Q: A histidine just past a stretch of target helix residues sits among several binder side chains. Its protein is a DNA-binding ferritin-like protein from Bacilli, which protects against oxidative damage.

The target sequence: MSELTIDEQYAAELKQSDIDHHVPTAGAMTNHILSNLMVAYVKLTQVKWYVKGPQSLALRTAYQRLLDQNVRQFAELGELLLDENQKPSSTTAELTKYSMLEENGAFKYQSADELVAATIKDFDTENLFVDRAIKLAEKETRPALAAWLVAYRGSNNRNIRELQAYLGNDARTGLEEEDEDDND

The starting minibinder, 91 residues long: MREKLREFVRREAGGDPEREEELYRIYTALALAVAEEEAKRPTGVIPFKEFVERYRKAFPELTDRSLLKFWLFLYGGLTPEERERLYRELR

Folding the sequences together gives this model.
Amino acid sequence: MSELTIDEQYAAELKQSDIDHHVPTAGAMTNHILSNLMVAYVKLTQVKWYVKGPQSLALRTAYQRLLDQNVRQFAELGELLLDENQKPSSTTAELTKYSMLEENGAFKYQSADELVAATIKDFDTENLFVDRAIKLAEKETRPALAAWLVAYRGSNNRNIRELQAYLGNDARTGLEEEDEDDND
Amino acid sequence: MREKLREFVRREAGGDPEREEELYRIYTALALAVAEEEAKRPTGVIPFKEFVERYRKAFPELTDRSLLKFWLFLYGGLTPEERERLYRELR
Repeated sequence: MSELTIDEQYAAELKQSDIDHHVPTAGAMTNHILSNLMVAYVKLTQVKWYVKGPQSLALRTAYQRLLDQNVRQFAELGELLLDENQKPSSTTAELTKYSMLEENGAFKYQSADELVAATIKDFDTENLFVDRAIKLAEKETRPALAAWLVAYRGSNNRNIRELQAYLGNDARTGLEEEDEDDND
Repeated sequence: MREKLREFVRREAGGDPEREEELYRIYTALALAVAEEEAKRPTGVIPFKEFVERYRKAFPELTDRSLLKFWLFLYGGLTPEERERLYRELR
């Protein structure tokens, strides 16, 4: 039995977590996704609160749907990580550290179209992490995690398509082609 | 391990041989820059936000998305031992 204090246990966890997030495991890659969901909540809220213009009411409604989806996804994924004997990040500092999403208070002053385009890019970039996490979950024989991630991948693509339609675009306009060779 | 880097680069080049050779030189230089920085760190790793910020200016040929893809190649695709082997082969 460990004789470490709770502070020593947590310090050891943080040191190991930083190392683990640079090892190709499903748990670590999924924790990046969990972290992105938390930061995305704040970013989606910024758009909902500050978007202006003739479409502002429609965008508030759309972003409320995205926020409801986000809250559910964050909760489900956190539980799923625990089910897989992983330690999901559980402080705002950790979740912010492991998120790849860029935050900036000045973004609230962008146009509605710029804000929507940024949301699209966030989902598209998120899919890089999701695709890698799926492969790792399959390699590690974690079918429940893989299945959730595949559904989440589809959810992100649906969100991308709907937001692109707001901009008058096809689903992949202005985005890089989806990478057929993301299997390493 | 050099072959894994070339496969990554070939995919990034979209199958264009001239672009593949150009990108291979760029990613080799990036990999060696990453190796040098890893050696200075107690953990031997570069967090992804810092990775993008650090290399965006030095490698203007690469977009932020390309840098993230390479981060995922190194840290989401290779073990620490495989990364060290890659760096040795590129030197």

How do they meet?

A: That histidine, target H22, touches binder V45, W71 and Y75. Binder helix 3 lies near target Y98 and M100, while helix 4 meets target L128, R132 and the acidic tail. Every structure and outcome here is computed, not measured. Each mutant is compared with the template, the best design so far.

Q: What does E53Q do in binder helix 3?

A: It comes out level in the prediction. Neither side chain holds a steady target contact, so the charge seems to matter little.

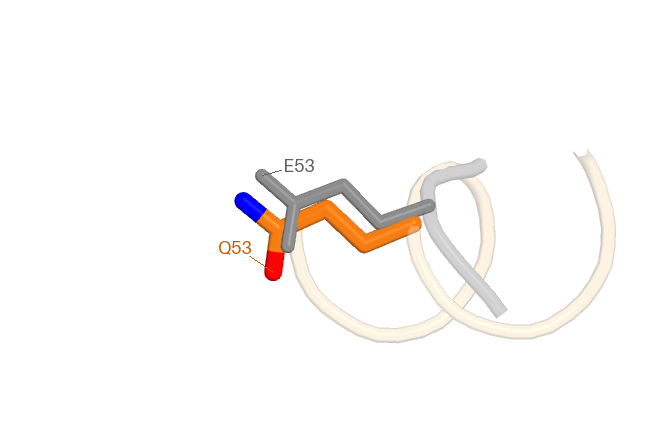
Binder E53Q, old side chain gray and new orange, with no target residue near enough to appear in blue. Dashes in these pictures mark polar contacts in a single prediction; the text follows the consensus of the predictions, so the two can differ.

Q: And T79K, in a loop?

A: The prediction is again a tie. Threonine and lysine both only graze target P24.

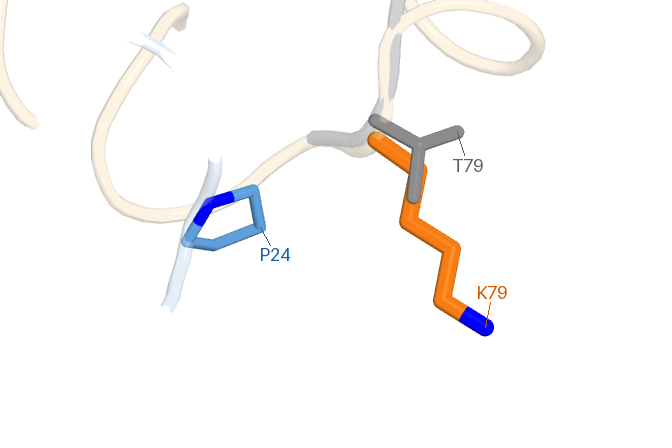
T79K beside target P24.

Q: What about G76R in helix 4?

A: It comes out far behind in the prediction. Glycine's backbone hydrogen-bonds to target R132. Arginine instead presses against target H21, M29 and R132, hydrogen-bonding to H32 and the H21 backbone. Meanwhile binder I46, W71 and Y75 lose their contacts with target H22, suggesting that the added bulk displaces them.

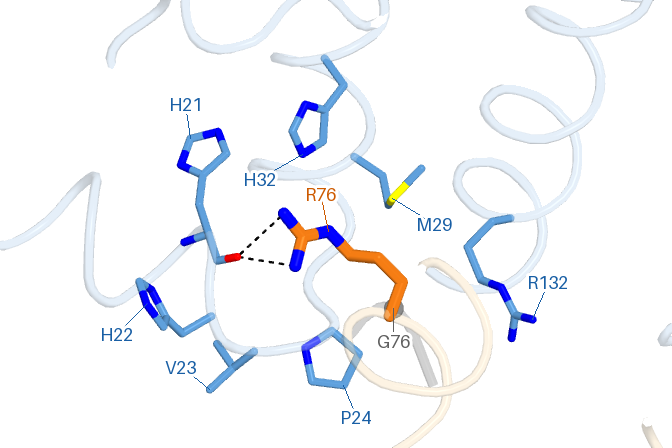
G76R among target H21, H22, M29, H32 and R132.

Q: How does V45F fare, in the loop before helix 3?

A: This mutant comes out ahead in the prediction and becomes the template. Valine touches only target H22, whereas phenylalanine also reaches H21 and Y98, plausibly because a broad ring suits these aromatic neighbours. Binder T43 gains contacts with target D18, I19 and H22, though binder I46 and F48 give some up.

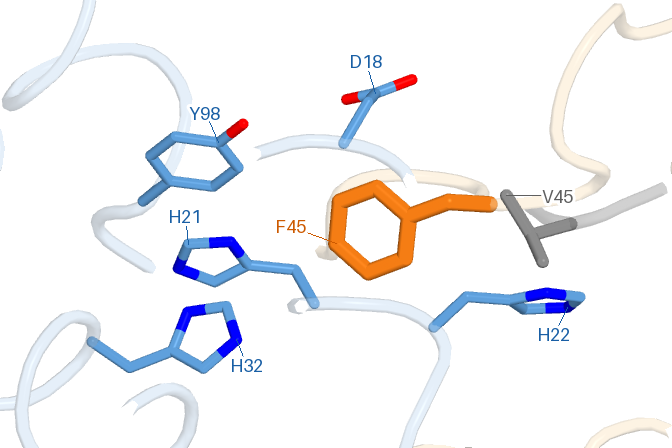
V45F with target H21, H22 and Y98.

Q: And L78F, in the loop after helix 4?

A: The prediction puts it behind. Either residue just brushes target H22 and P24, so the contacts do not explain the drop.

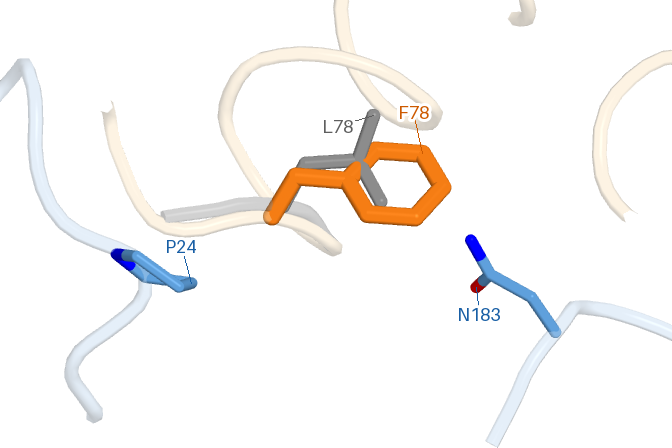
L78F near target P24 and N183.

Q: What happens with E12R in helix 1 plus R83L in helix 5?

A: Together they come out ahead in the prediction, and both enter the template. Binder E12 has no steady partner, while arginine forms a salt bridge with target D182, in the acidic tail. Binder L83 gives up arginine's hydrogen bonds to target H22 but still rests against it, and binder E38 gains a hydrogen bond there. Neither mutation can be credited alone.

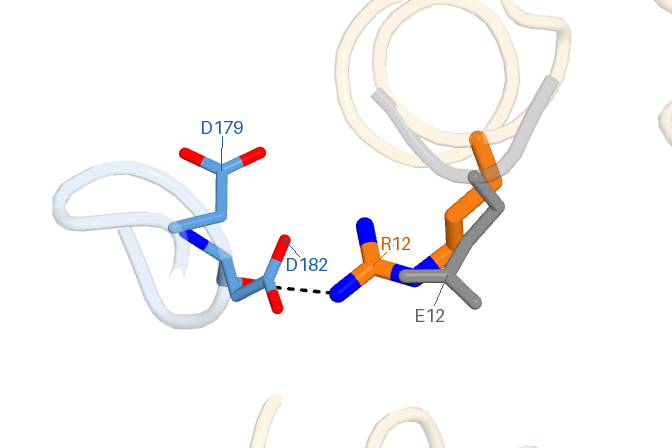
E12R with target D179 and D182.

Q: What about K49F in helix 3?

A: It falls behind in the prediction. Lysine hydrogen-bonds to the backbone of target T96 and touches M100. Phenylalanine spreads along target S99 through E102 but cannot make that bond, and binder T43 and L83 lose contacts with target H22. Those losses may outweigh the wider packing.

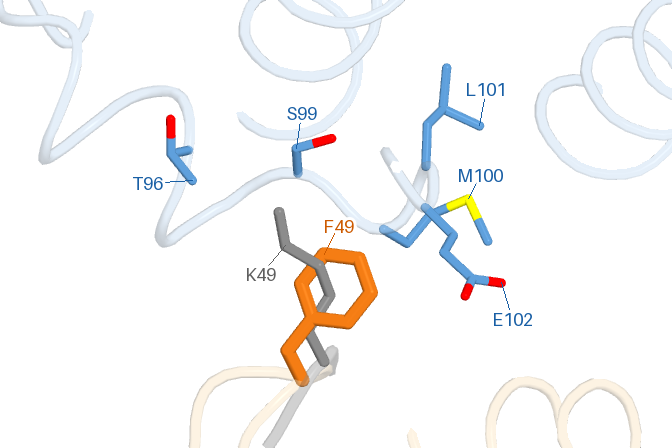
K49F with target T96 and S99 through E102.

Q: And L68F with G77I, both in helix 4?

A: The pair draws level in the prediction. Binder position 68 keeps target L128 and trades F129 for T125. Isoleucine settles against target R132 and N183, where glycine makes little contact, but binder G76 loses its hydrogen bond to target R132. The gains and losses may cancel.

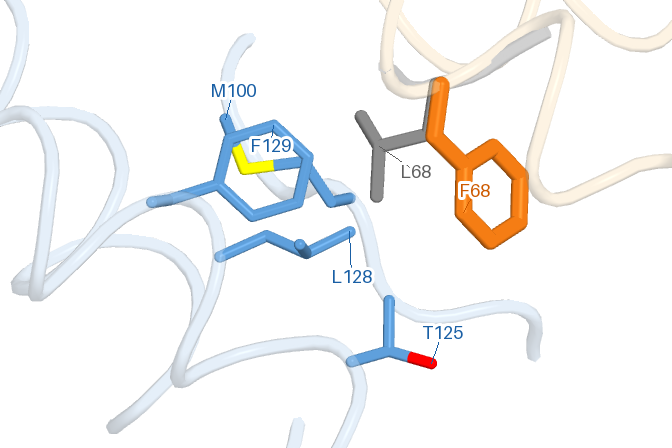
L68F among target M100, T125, L128 and F129.

Q: How about F45N with G77R?

A: That mutant lands far behind in the prediction. Asparagine keeps target H22 but loses the ring's contacts with D18, H21 and Y98. Arginine hydrogen-bonds to the backbone of target D181, yet brings positive charge close to target R132. Lost packing, repulsion or both could be responsible.

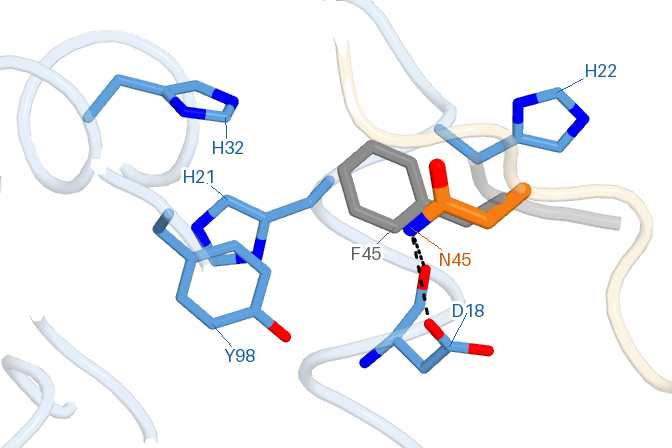
F45N with target D18, H21, H22 and Y98.

Q: What does F48P do in helix 3?

A: It comes out ahead in the prediction and joins the template. Phenylalanine by now touches only target M100, whereas proline nestles among H32, Y98, M100 and F129. Binder V52 and L68 also reach target M100. Proline is often tolerated at the start of a helix, and its compact ring may let the surfaces fit more closely.

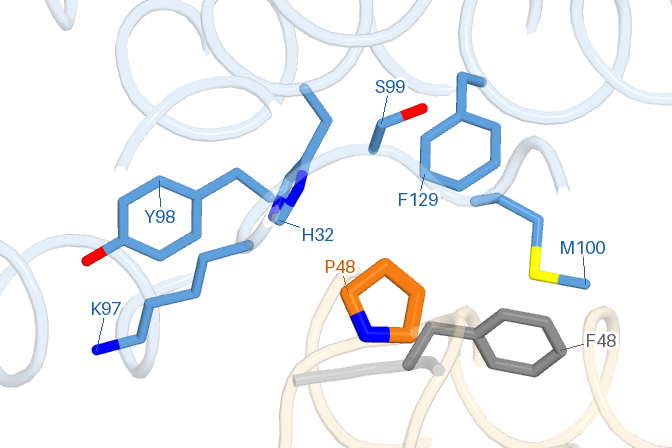
F48P among target H32, Y98, M100 and F129.

Q: And G76Q?

A: The prediction places it far behind. Glutamine keeps the backbone bond to target R132, touches M29 and hydrogen-bonds to the backbones of H21 and V23, while binder V52 loses target M100. These contacts hardly explain so large a drop, but with arginine also faring badly, the position probably lacks room for a long side chain.

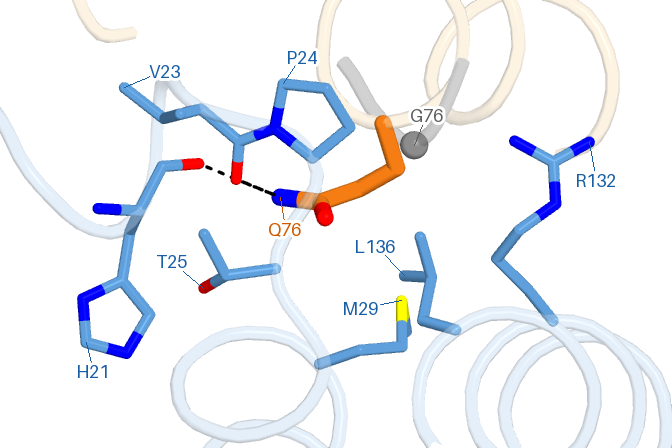
G76Q with target H21, V23, M29 and R132.

Q: What about K69G with F73N, in helix 4?

A: They come out behind in the prediction. Glycine gives up lysine's packing against target L128 and its salt bridge with D179. Asparagine loses the backbone hydrogen bond that binder F73 makes to target N183, and binder L72 parts from target R132. Either mutation could contribute.

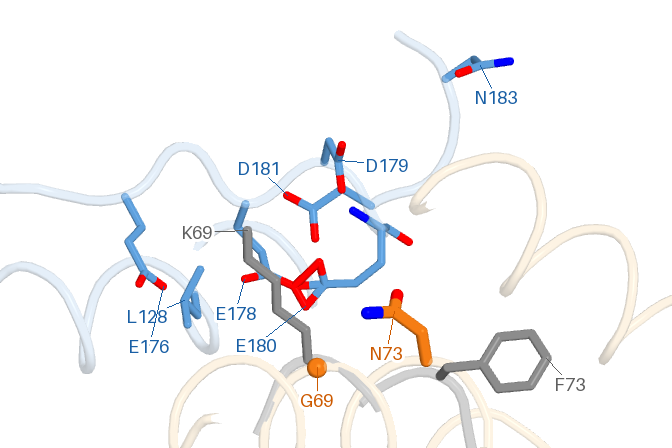
K69G and F73N with target L128, D179, D181 and N183.

Q: How do R11H in helix 1 and the loop mutation G44L fare together?

A: They finish even with the template in the prediction. Histidine loses arginine's hold on target D182, while the leucine backbone gains a hydrogen bond to target H22. The effects may offset each other or both be small.

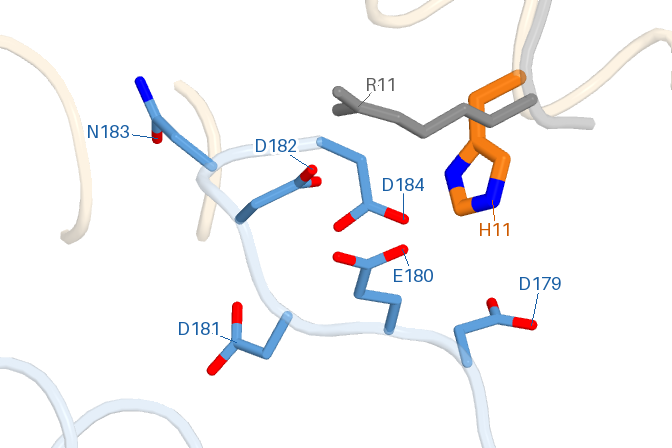
R11H beside target D179 through D184.

Q: And F73S alone?

A: It comes out level in the prediction. The backbone bond to target N183 disappears, as do binder L72's contacts with target R132, although binder R11 gains a salt bridge to target D184. Tolerance here points toward K69G as the costly partner of F73N, but serine and asparagine need not behave alike.

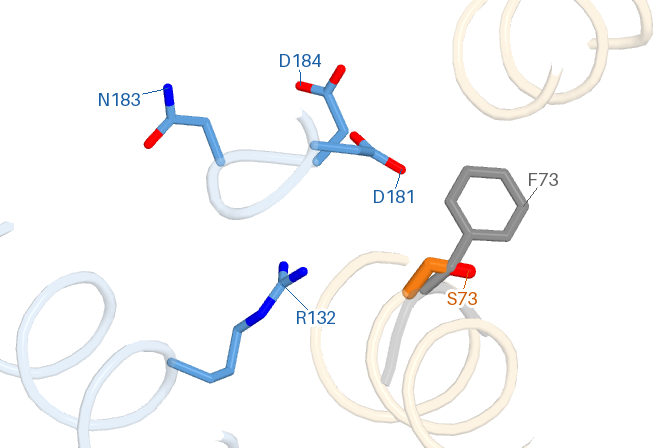
F73S near target R132, N183 and D184.

Q: What does the loop mutation T43I do?

A: The predicted standing holds. Isoleucine keeps threonine's contacts with target D18 and I19 and adds K15, without evident benefit.

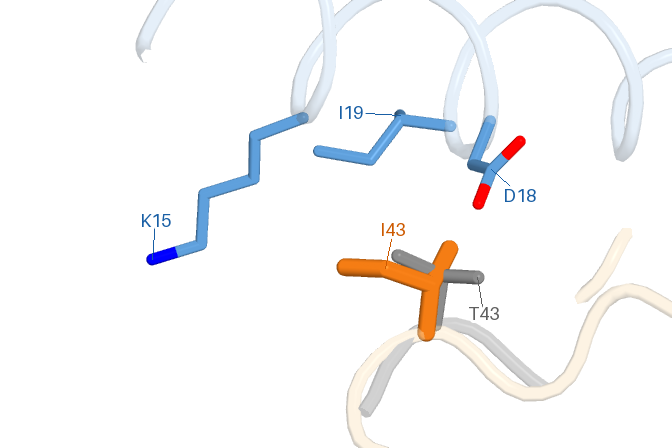
T43I with target K15, D18 and I19.

Q: And R11K?

A: This too is level in the prediction. Arginine hydrogen-bonds to the backbone of target D182, while lysine merely skims E180 and D181. That bond appears dispensable, consistent with the histidine mutant.

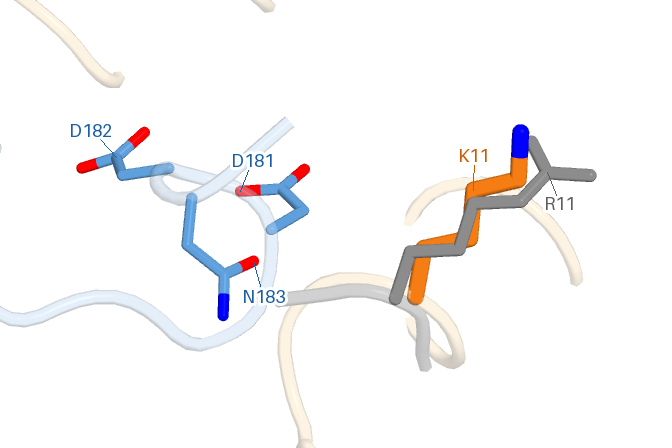
R11K near target D181, D182 and N183.

Q: What about D64N in helix 4?

A: It ties in the prediction. Asparagine removes a negative charge near target E102 but finds no steady partner. Any relief may be offset as binder V52 and L68 lose some packing.

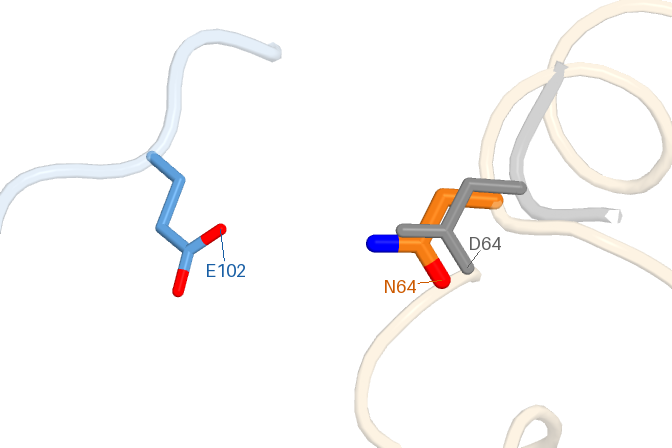
D64N beside target E102.

Q: And K49W in helix 3 with R65N in helix 4?

A: The pair comes out behind in the prediction. Tryptophan lies along target M100 through E102 but loses lysine's hydrogen bond to the L101 backbone. Asparagine still touches target E176, without arginine's salt bridges to D124 and E176 or its packing against L128. The lost polar contacts are a likely cause, though each mutation's share is unknown.

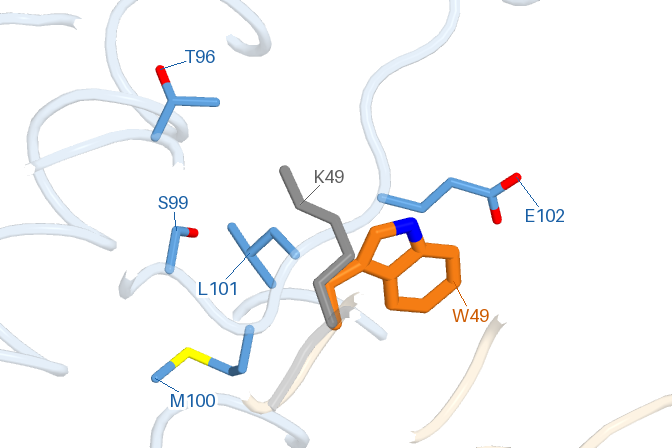
K49W with target M100, L101 and E102.

Q: Which design leads overall?

A: The template carrying E12R, V45F, F48P and R83L. It comes out far ahead of the start in the prediction, with a confidently modelled interface.

Its sequence: MREKLREFVRRRAGGDPEREEELYRIYTALALAVAEEEAKRPTGFIPPKEFVERYRKAFPELTDRSLLKFWLFLYGGLTPEELERLYRELR

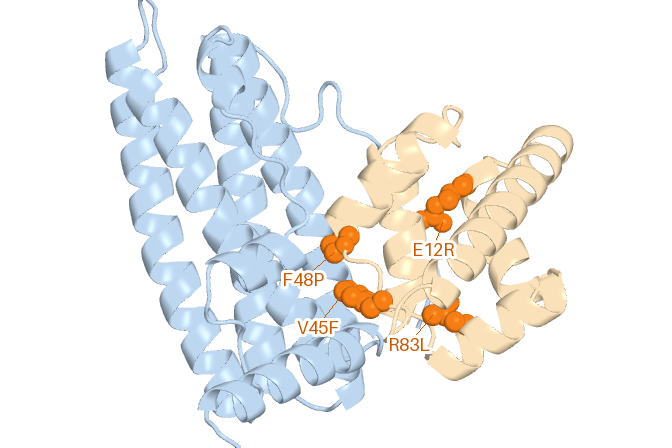
The final complex, target pale blue and binder pale orange, with E12R, V45F, F48P and R83L as orange spheres.

Q: What does this target want from a binder?

A: The predictions favor an aromatic ring at binder position 45, against target H21, H22 and Y98, and a compact proline at 48, against target H32, Y98, M100 and F129. Binder L68 and L72 supply hydrophobic packing around target L128.

They also favor positive side chains facing the target's acidic residues, at binder R12, R65 and K69, although that evidence comes from paired mutations, with R12 supported only alongside L83. Binder position 49 is best left as lysine, which can hydrogen-bond to the target backbone, and 76 as glycine.

They disfavor long side chains at binder position 76 and phenylalanine at 49 or 78, and caution against combining a small polar residue at 45 with positive charge beside target R132. Extra contacts alone do not ensure better predicted binding.